The target is glutathione peroxidase from Comamonadaceae.

Target sequence: MNDTTERPPLPDHLSIDPRSPHHVAAVFAHDIGIRFNDKERMDVEEYCISEGWIKVPAGKTVDRKGKPLLIKLKGKVEAFYA

Starting antibody Fv, numbered sequentially along each chain: VH: QVQLQESGAGLVKPSETLSLTCGVAGGSIRDSDWSWIRQPPGKGLEWIGEIMSGGRTNYNPSLKSRVTISVDTSKSQFSLKLSSVTAADTAVYYCARSDDEYSSGYYFDYWGQGTLVTVSS VL: DIQMTQSPSILSASVGDRVTITCRASQSIFNFLAWYQQKPGKAPTLVIYDAFSLQSGVPSRFSGTESGTEFTLTISSLQPDDFATYYCQQVVGVPLTFGQGTKLEIK

Predicted starting complex, target first:
């Protein structure tokens, strides 16, 4: 019944940043959920399922380049359409 | 695919200015951040400073008053000037790239081969 | 300045051994730590970034871990090509700082 070709498959590696080579605009036409270590997170800006990590902001901290500091957390990653 | 090559005088007299250039091939100099790192013979690595794709610089505070890093985009080169050198500035000098597009680009993924600069009378 | 303290300074091991090199940061650096390998007369090369991510082209016997401010580089089965000096580096604070190095000697 549920043909996944109506929504593009979620990539192994995806970023919300339009400048990233891992940005896939078509998937952002839909709401995307992320589970990290079996718990849903709402703050994920980038993930890689096969390498097992997510990137999330470290609060309001900026890096030495003035950009939001994104930390990488290693663990089990699942992505799904909500 | 990016290649970096240091050049400049290998011998500098005390109190003079050390001047090095790094040639960049196989990539756009505008799109990355560039650093100078040095290593005294037989010793560890010391970060000298960086110039970012937007032109902003950060310098090691221990060297800050003596360091100038600049970029010449038309020649695909960036440079180091270190003034008032002493024997303590004798080291192998490396140029290196980091990519600033995403957080994985904060690390030095390409390095030049290094050039020894000796400070001696 | 964020100080990076490596241990041991020199590590002797045989081919096939599992070896571990430790790096401790003087304050939180999150996961912003790299490991570099340097062979005599050569520039350093990136091995691990973001504390645990393997750089492209690096053999899978290399791995990295983090626990608070302690970081490790592990080689699961030492090969002759792994003889080198290893440096950790933090990239969160200015100045960027390196550990003092660990010389891995293959016996």
């Amino acid at each position: 019944m549920n043909d996944t070709t109506e929504r593009p498959p979620l990539p192994d590696h995806l970023s919300i940043d339009p400048r990233s080579p891992h940005h896939v605009a078509a998937v952002f036409a839909h709401d995307i959920g992320i589970r990290f270590n079996d718990k849903e997170r709402m703050d994920v800006e980038e993930y890689c399922i096969s390498e097992g990590w997510i990137k999330v902001p470290a609060g309001k901290t900026v890096d030495r380049k003035g950009k939001p500091l994104l930390i990488k957390l290693k663990g089990k990653v699942e992505a799904f359409y909500a | 695919q990016v290649q970096l090559q240091e050049s400049g005088a290998g011998l500098v007299k005390p109190s003079e200015t050390l001047s090095l250039t790094c040639g960049v091939a196989g990539g756009s100099i505008r799109d990355s951040d560039w650093s100078w790192i040095r290593q005294p013979p037989g010793k560890g690595l010391e970060w000298i400073g960086e110039i970012m794709s937007g032109g902003r610089t950060n310098y090691n505070p221990s060297l800050k008053s003596r360091v100038t890093i600049s970029v010449d985009t038309s020649k695909s080169q960036f440079s180091l000037k270190l003034s008032s050198v002493t024997a303590a500035d004798t080291a192998v000098y490396y140029c290196a790239r980091s990519d600033d597009e995403y957080s994985s680009g904060y690390y030095f993924d390409y390095w030049g081969q290094g050039t020894l600069v000796t400070v001696s009378s | 300045d964020i100080q990076m303290t490596q241990s041991p300074s020199i590590l002797s091991a045989s081919v096939g051994d599992r070896v571990t090199i430790t790096c401790r940061a003087s304050q939180s650096i999150f996961n912003f730590l790299a490991w570099y390998q340097q062979k005599p007369g050569k520039a350093p090369t990136l091995v691990i970034y973001d504390a645990f991510s393997l750089q492209s082209g690096v053999p899978s016997r290399f791995s990295g871990t983090e626990s608070g401010t302690e970081f490790t580089l592990t080689i699961s089965s030492l090969q002759p090509d792994d003889f080198a000096t290893y440096y950790c580096q933090q990239v969160v604070g200015v100045p960027l700082t390196f550990g003092q190095g660990t010389k891995l000697e293959i016996k």

Every structure and outcome described here is a computational prediction, not a measurement.

Round 1 tries heavy Glu101→Leu + light Phe30→Ile. The glutamate only grazes target Arg19, while the phenylalanine rests against target Leu69 and Ile71. The pair is computed to be unfavorable, so the starting design remains the parent sequence. Heavy Leu101 brushes target Ser20, and light Ile30 keeps target Ile71 but loses Leu69. The smaller side chain probably covers less of this hydrophobic patch, though either mutation could be responsible.

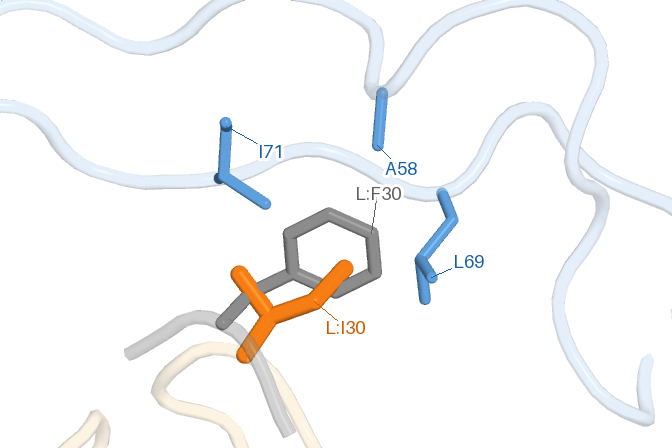
Light Phe30→Ile beside target Leu69 and Ile71, with the old side chain gray, the new one orange and target residues blue. These views use one predicted model apiece and draw its polar contacts as dashes; the discussion ignores those that don't recur across predictions.

Round 2 combines heavy Ser103→Tyr + light Phe32→Tyr. The serine has no stable contact, and the phenylalanine lies across target Leu69, Leu70 and Ile71. The computed effect is unfavorable. Heavy Tyr103 reaches target Asp17 and Lys67, while light Tyr32 hydrogen-bonds to the backbone of target Leu70 but leaves Ile71. Heavy Met52 also parts from target Arg64. The new polar contacts may not repay the lost packing.

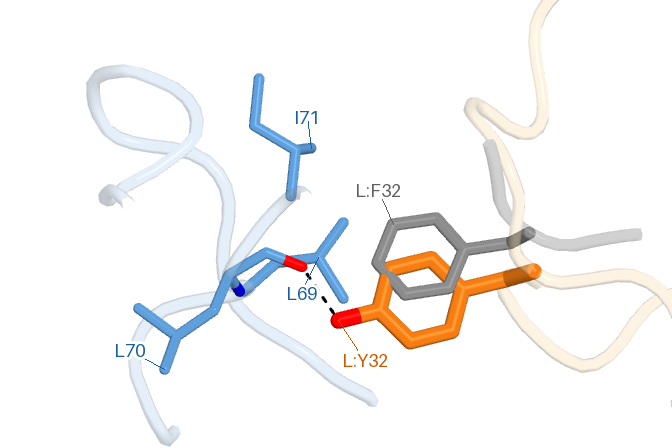
Light Phe32→Tyr with target Leu69, Leu70 and Ile71.

Round 3 makes heavy Asp99→Asn + light Asp50→Ala + light Ser53→Arg. Heavy Asp99 skims target Lys65, while light Asp50 and Ser53 hold target Lys72 by a salt bridge and a hydrogen bond, respectively. This set is computed to be strongly unfavorable, and no reliable binding pose emerges. Removing negative charge and adding positive charge near lysines plausibly spoils the electrostatic match.

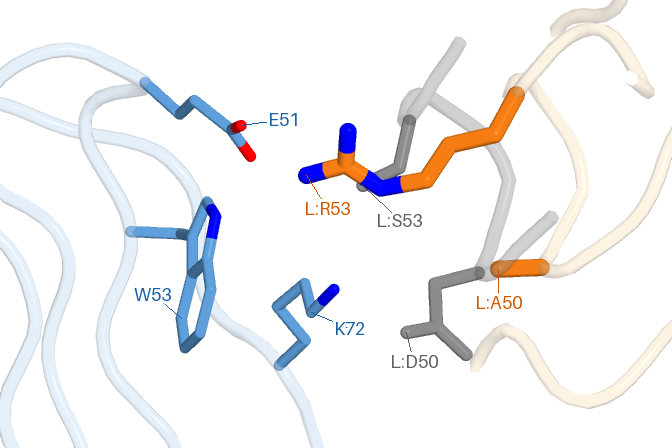
Light Ser53→Arg + light Asp50→Ala near target Glu51, Trp53 and Lys72.

Round 4 tests heavy Arg56→Glu + light Phe52→Gln. The arginine hydrogen-bonds to the target backbone at Arg64 and Lys65, and the phenylalanine lies along target Lys72 and Lys74. Together the mutations are computed to be unfavorable. Neither new residue keeps a lasting contact and the pose shifts, suggesting that the old side chains help seat the antibody.

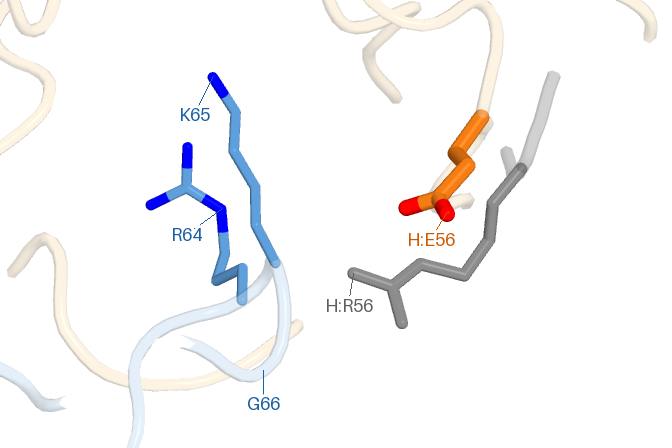
Heavy Arg56→Glu beside target Arg64, Lys65 and Gly66.

Round 5 introduces heavy Tyr102→Val + heavy Ser103→Thr + light Asp50→Gly. The tyrosine leans on target Ser20 and Pro21, the serine is unengaged, and the aspartate pairs with target Lys72. The computed result is strongly unfavorable. The antibody cannot be placed with confidence, perhaps because it lacks the salt bridge, the aromatic ring or both.

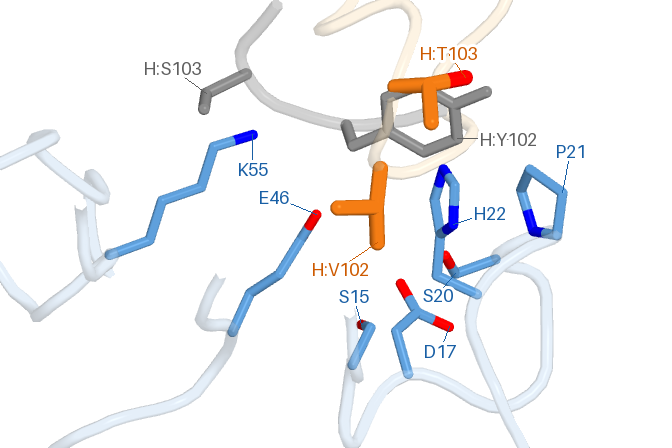
Heavy Tyr102→Val + heavy Ser103→Thr near target Asp17, Ser20 and Pro21.

In round 6, light Phe30→Trp + light Asp50→Asn replaces the ring on target Leu69 and Ile71 and the charged partner of target Lys72. The change is computed to be strongly unfavorable, with no dependable pose. Asparagine has roughly the shape of aspartate without its charge, which hints that the charge matters, although the bulky tryptophan may also interfere.

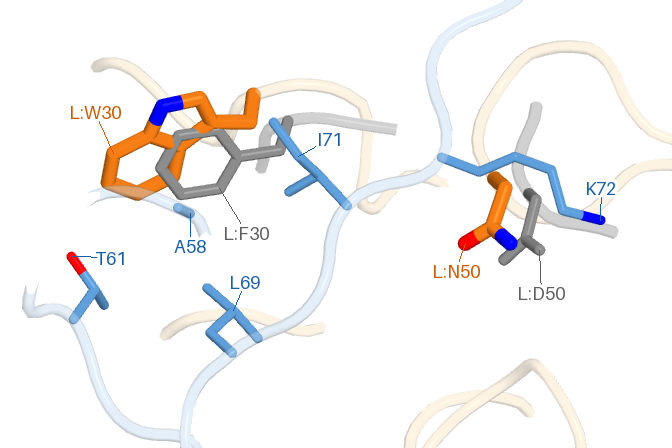
Light Phe30→Trp + light Asp50→Asn with target Leu69, Ile71 and Lys72.

Round 7 applies heavy Glu101→Asp + light Val91→Ile + light Val94→Asn. The glutamate grazes target Arg19, and both valines meet target Arg64, the first by a backbone hydrogen bond and the second by packing. The combination is computed to be unfavorable. Light Ile91 only brushes that arginine and light Asn94 disengages, while heavy Asp101 stays peripheral. The pocket around target Arg64 probably loosens, even though heavy Tyr106 now touches it.

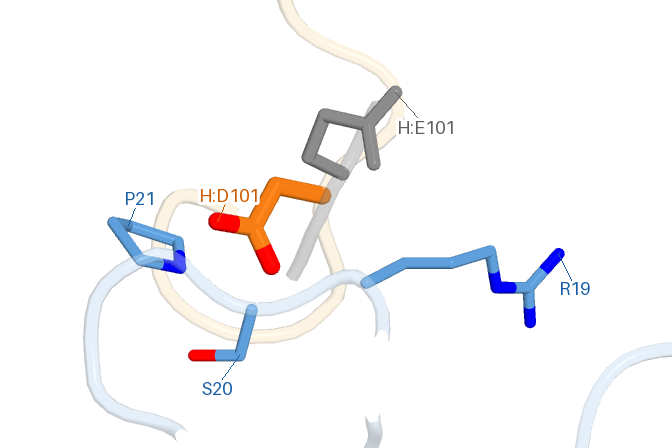
Heavy Glu101→Asp near target Arg19, Ser20 and Pro21.

Round 8 tries light Asp50→Gln + light Val91→Gln, at the salt bridge to target Lys72 and the backbone hydrogen bond to target Arg64. The computed outcome is unfavorable, and the pose is uncertain. Every neutral replacement of light Asp50 so far has come with an unreliable pose. This implicates its charge, although the position is never mutated alone.

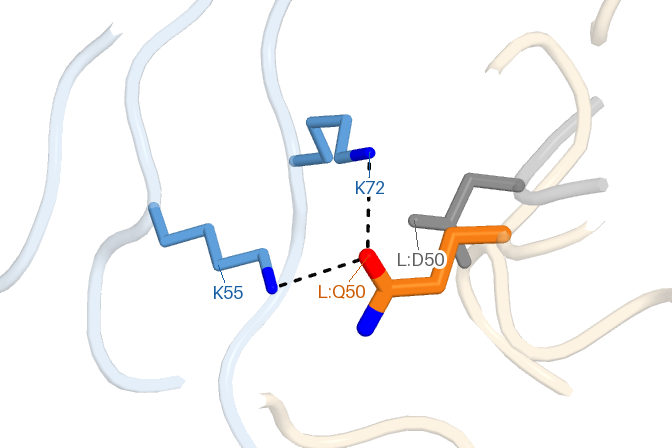
Light Asp50→Gln with target Lys55 and Lys72.

Round 9 makes heavy Glu101→Gly + heavy Ser103→Val, where the glutamate skims target Arg19 and the serine has no steady partner. The pair is computed to be about neutral, and the parent sequence stays. Heavy Gly101 makes no lasting contact, and heavy Val103 only grazes target Glu46 and Lys55. Exchanging such marginal contacts apparently matters little.

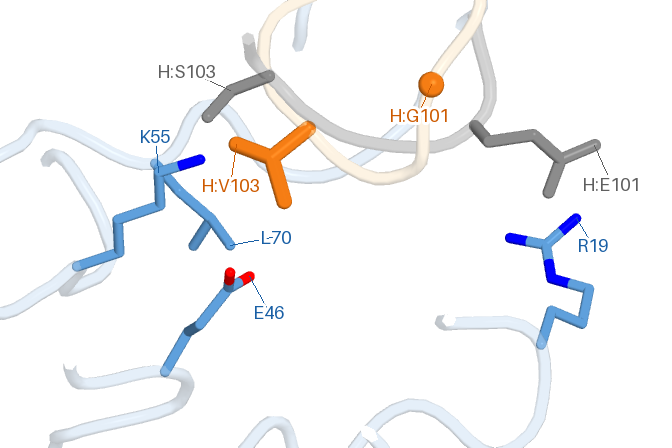
Heavy Ser103→Val + heavy Glu101→Gly near target Arg19, Glu46 and Lys55.

Round 10 combines heavy Asp100→Gly + light Asn31→Leu + light Leu96→Ile. Heavy Asp100 has no stable target contact, light Asn31 hydrogen-bonds to the backbone of target Lys72, and light Leu96 presses against target Arg64. These mutations are computed to be strongly unfavorable. Without a trustworthy pose the cause is unclear, but a leucine side chain cannot hydrogen-bond, and glycine may loosen the heavy CDR3 loop.

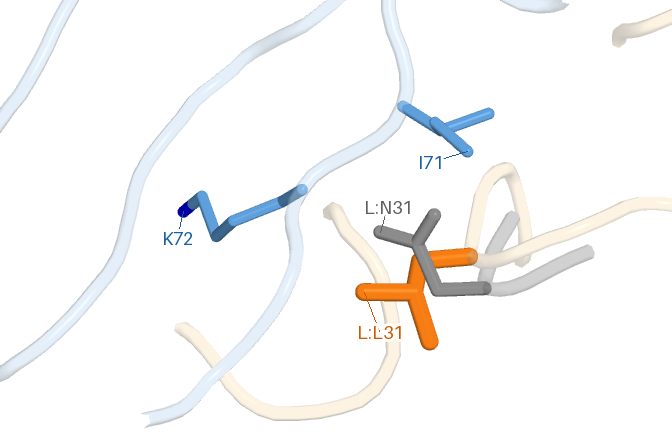
Light Asn31→Leu beside target Ile71 and Lys72.

Round 11 tests heavy Arg56→Lys + heavy Ser98→Ile. The arginine hydrogen-bonds to the backbone of target Arg64 and Lys65, and the serine lightly touches that lysine. The pair is computed to be favorable and enters the parent sequence. Heavy Lys56 keeps only the bond to target Arg64, which heavy Ile98 grazes. Elsewhere, heavy Ser104 gains a hydrogen bond to the backbone of target Leu70, and heavy Tyr106 gains packing against target Arg64 as heavy Glu50 loses it. The benefit may therefore be indirect, through a resettling of heavy CDR3.

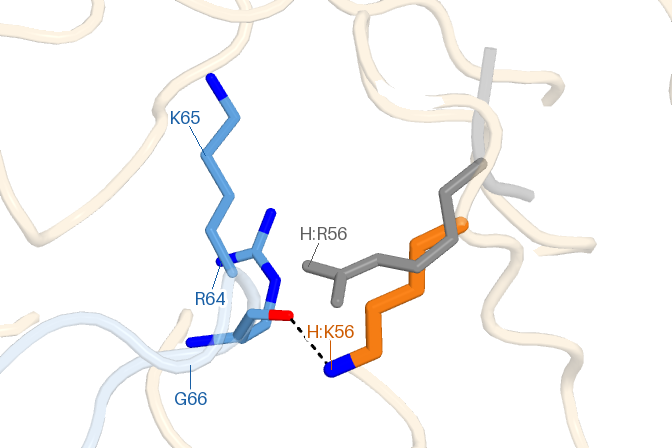
Heavy Arg56→Lys with target Arg64, Lys65 and Gly66.

Round 12 introduces heavy Ser53→Met + heavy Tyr106→Asp. The serine brushes target Lys65, while the tyrosine hydrogen-bonds to target Asp63 and spans target Asp63 through Lys65. Relative to the new parent sequence, the computed effect is unfavorable. Heavy Met53 finds no partner, and heavy Asp106 forms a salt bridge with target Arg64 but leaves its neighbors. That bridge seems not to replace the ring's broad contact.

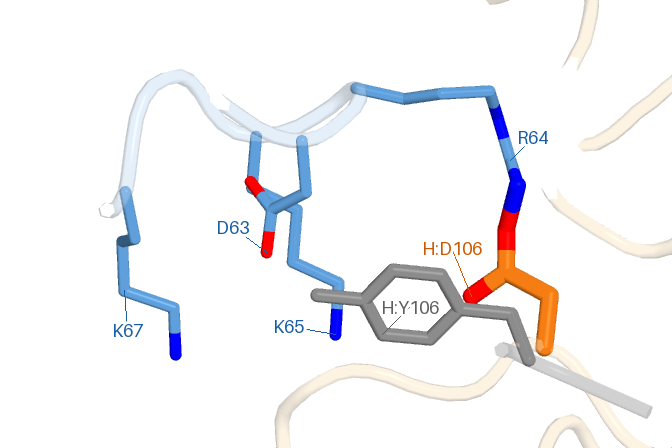
Heavy Tyr106→Asp beside target Asp63, Arg64 and Lys65.

Round 13 applies heavy Ser104→Asp + light Phe52→Trp + light Val92→Leu. The serine touches target Asp63 and Leu69 and bonds to the Leu70 backbone, the phenylalanine lies along target Lys72 and Lys74, and the valine skims target Arg64 and Leu69. Computed to be favorable, all three are carried forward. Heavy Asp104 forms a salt bridge with target Lys55, light Trp52 extends to target Trp53, and light Leu92 settles against target Leu69. These gains apparently outweigh the lost contacts of light Phe30 with target Leu69 and light Ser53 with target Lys72, though their shares cannot be separated.

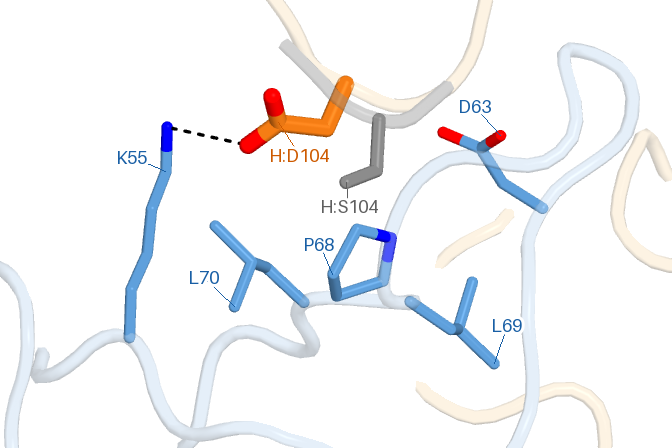
Heavy Ser104→Asp near target Lys55, Asp63, Leu69 and Leu70.

Round 14 makes light Phe30→Ile + light Phe32→Met. Both rings rest on target Ile71, and the second also covers target Leu69. The change is computed to be strongly unfavorable. Light Ile30 still reaches target Ile71, but light Met32 keeps only target Leu69, and light Asn31 and Leu92 lose their packing. The rigid rings probably support neighboring contacts as well as their own.

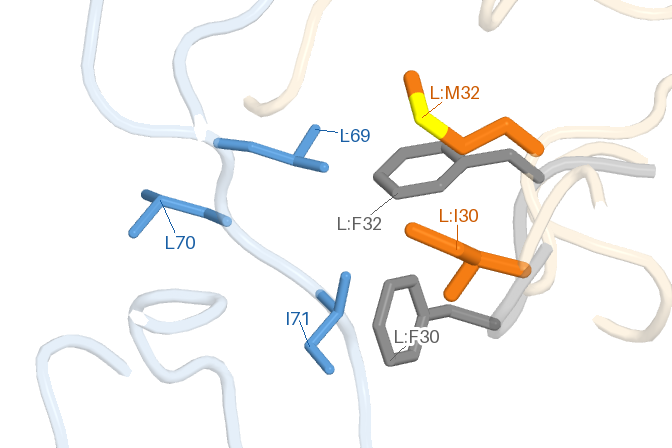
Light Phe32→Met + light Phe30→Ile with target Leu69, Leu70 and Ile71.

Round 15 tries heavy Ser53→Asp + heavy Ile98→Glu, whose old side chains graze target Lys65 and Arg64, respectively. The computed result is favorable, and both mutations are kept. Heavy Asp53 has no steady contact, but heavy Glu98 forms salt bridges with target Arg64 and Lys65. Heavy Glu50 also gains a bridge to that lysine, while heavy Lys56 loses its hydrogen bond. Better charge pairing with this basic loop is the likely explanation.

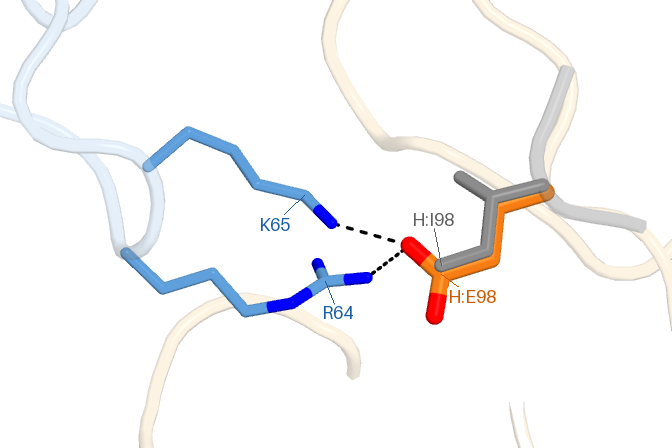
Heavy Ile98→Glu beside target Arg64 and Lys65.

The best design comes from round 15 and is computed to be far more favorable than the start, with a confidently predicted interface. It carries heavy Ser53→Asp + heavy Arg56→Lys + heavy Ser98→Glu + heavy Ser104→Asp + light Phe52→Trp + light Val92→Leu.

Final sequence: VH: QVQLQESGAGLVKPSETLSLTCGVAGGSIRDSDWSWIRQPPGKGLEWIGEIMDGGKTNYNPSLKSRVTISVDTSKSQFSLKLSSVTAADTAVYYCAREDDEYSDGYYFDYWGQGTLVTVSS VL: DIQMTQSPSILSASVGDRVTITCRASQSIFNFLAWYQQKPGKAPTLVIYDAWSLQSGVPSRFSGTESGTEFTLTISSLQPDDFATYYCQQVLGVPLTFGQGTKLEIK

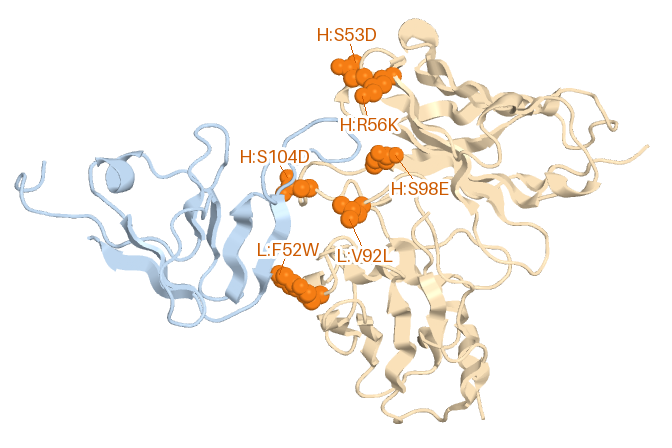
The whole final complex, with the target pale blue, the binder pale orange and side chains that differ from the start as orange spheres.

The predictions favor a binder that meets this target's basic residues with acidic ones. Heavy Asp33, Glu50 and Glu98 engage the target loop bearing Arg64 and Lys65, heavy Asp104 pairs with target Lys55, and light Asp50 pairs with target Lys72, whose backbone bonds to light Asn31.

They also favor broad packing around these charges: aromatic rings at light 30 and 32 and a leucine at light 92 for target Leu69 and Ile71, a large aromatic at light 52 for target Trp53, Lys72 and Lys74, and heavy Tyr106 with aliphatic light Val94 and Leu96 around target Arg64. Heavy 101 and 103 offer no evident gain. Since mutations always come in groups, individual roles remain inferences, but the predictions argue against neutralizing light Asp50, removing the hydrogen bond at light 31, disturbing the pocket for target Arg64, or trading the interface rings for smaller or more polar side chains.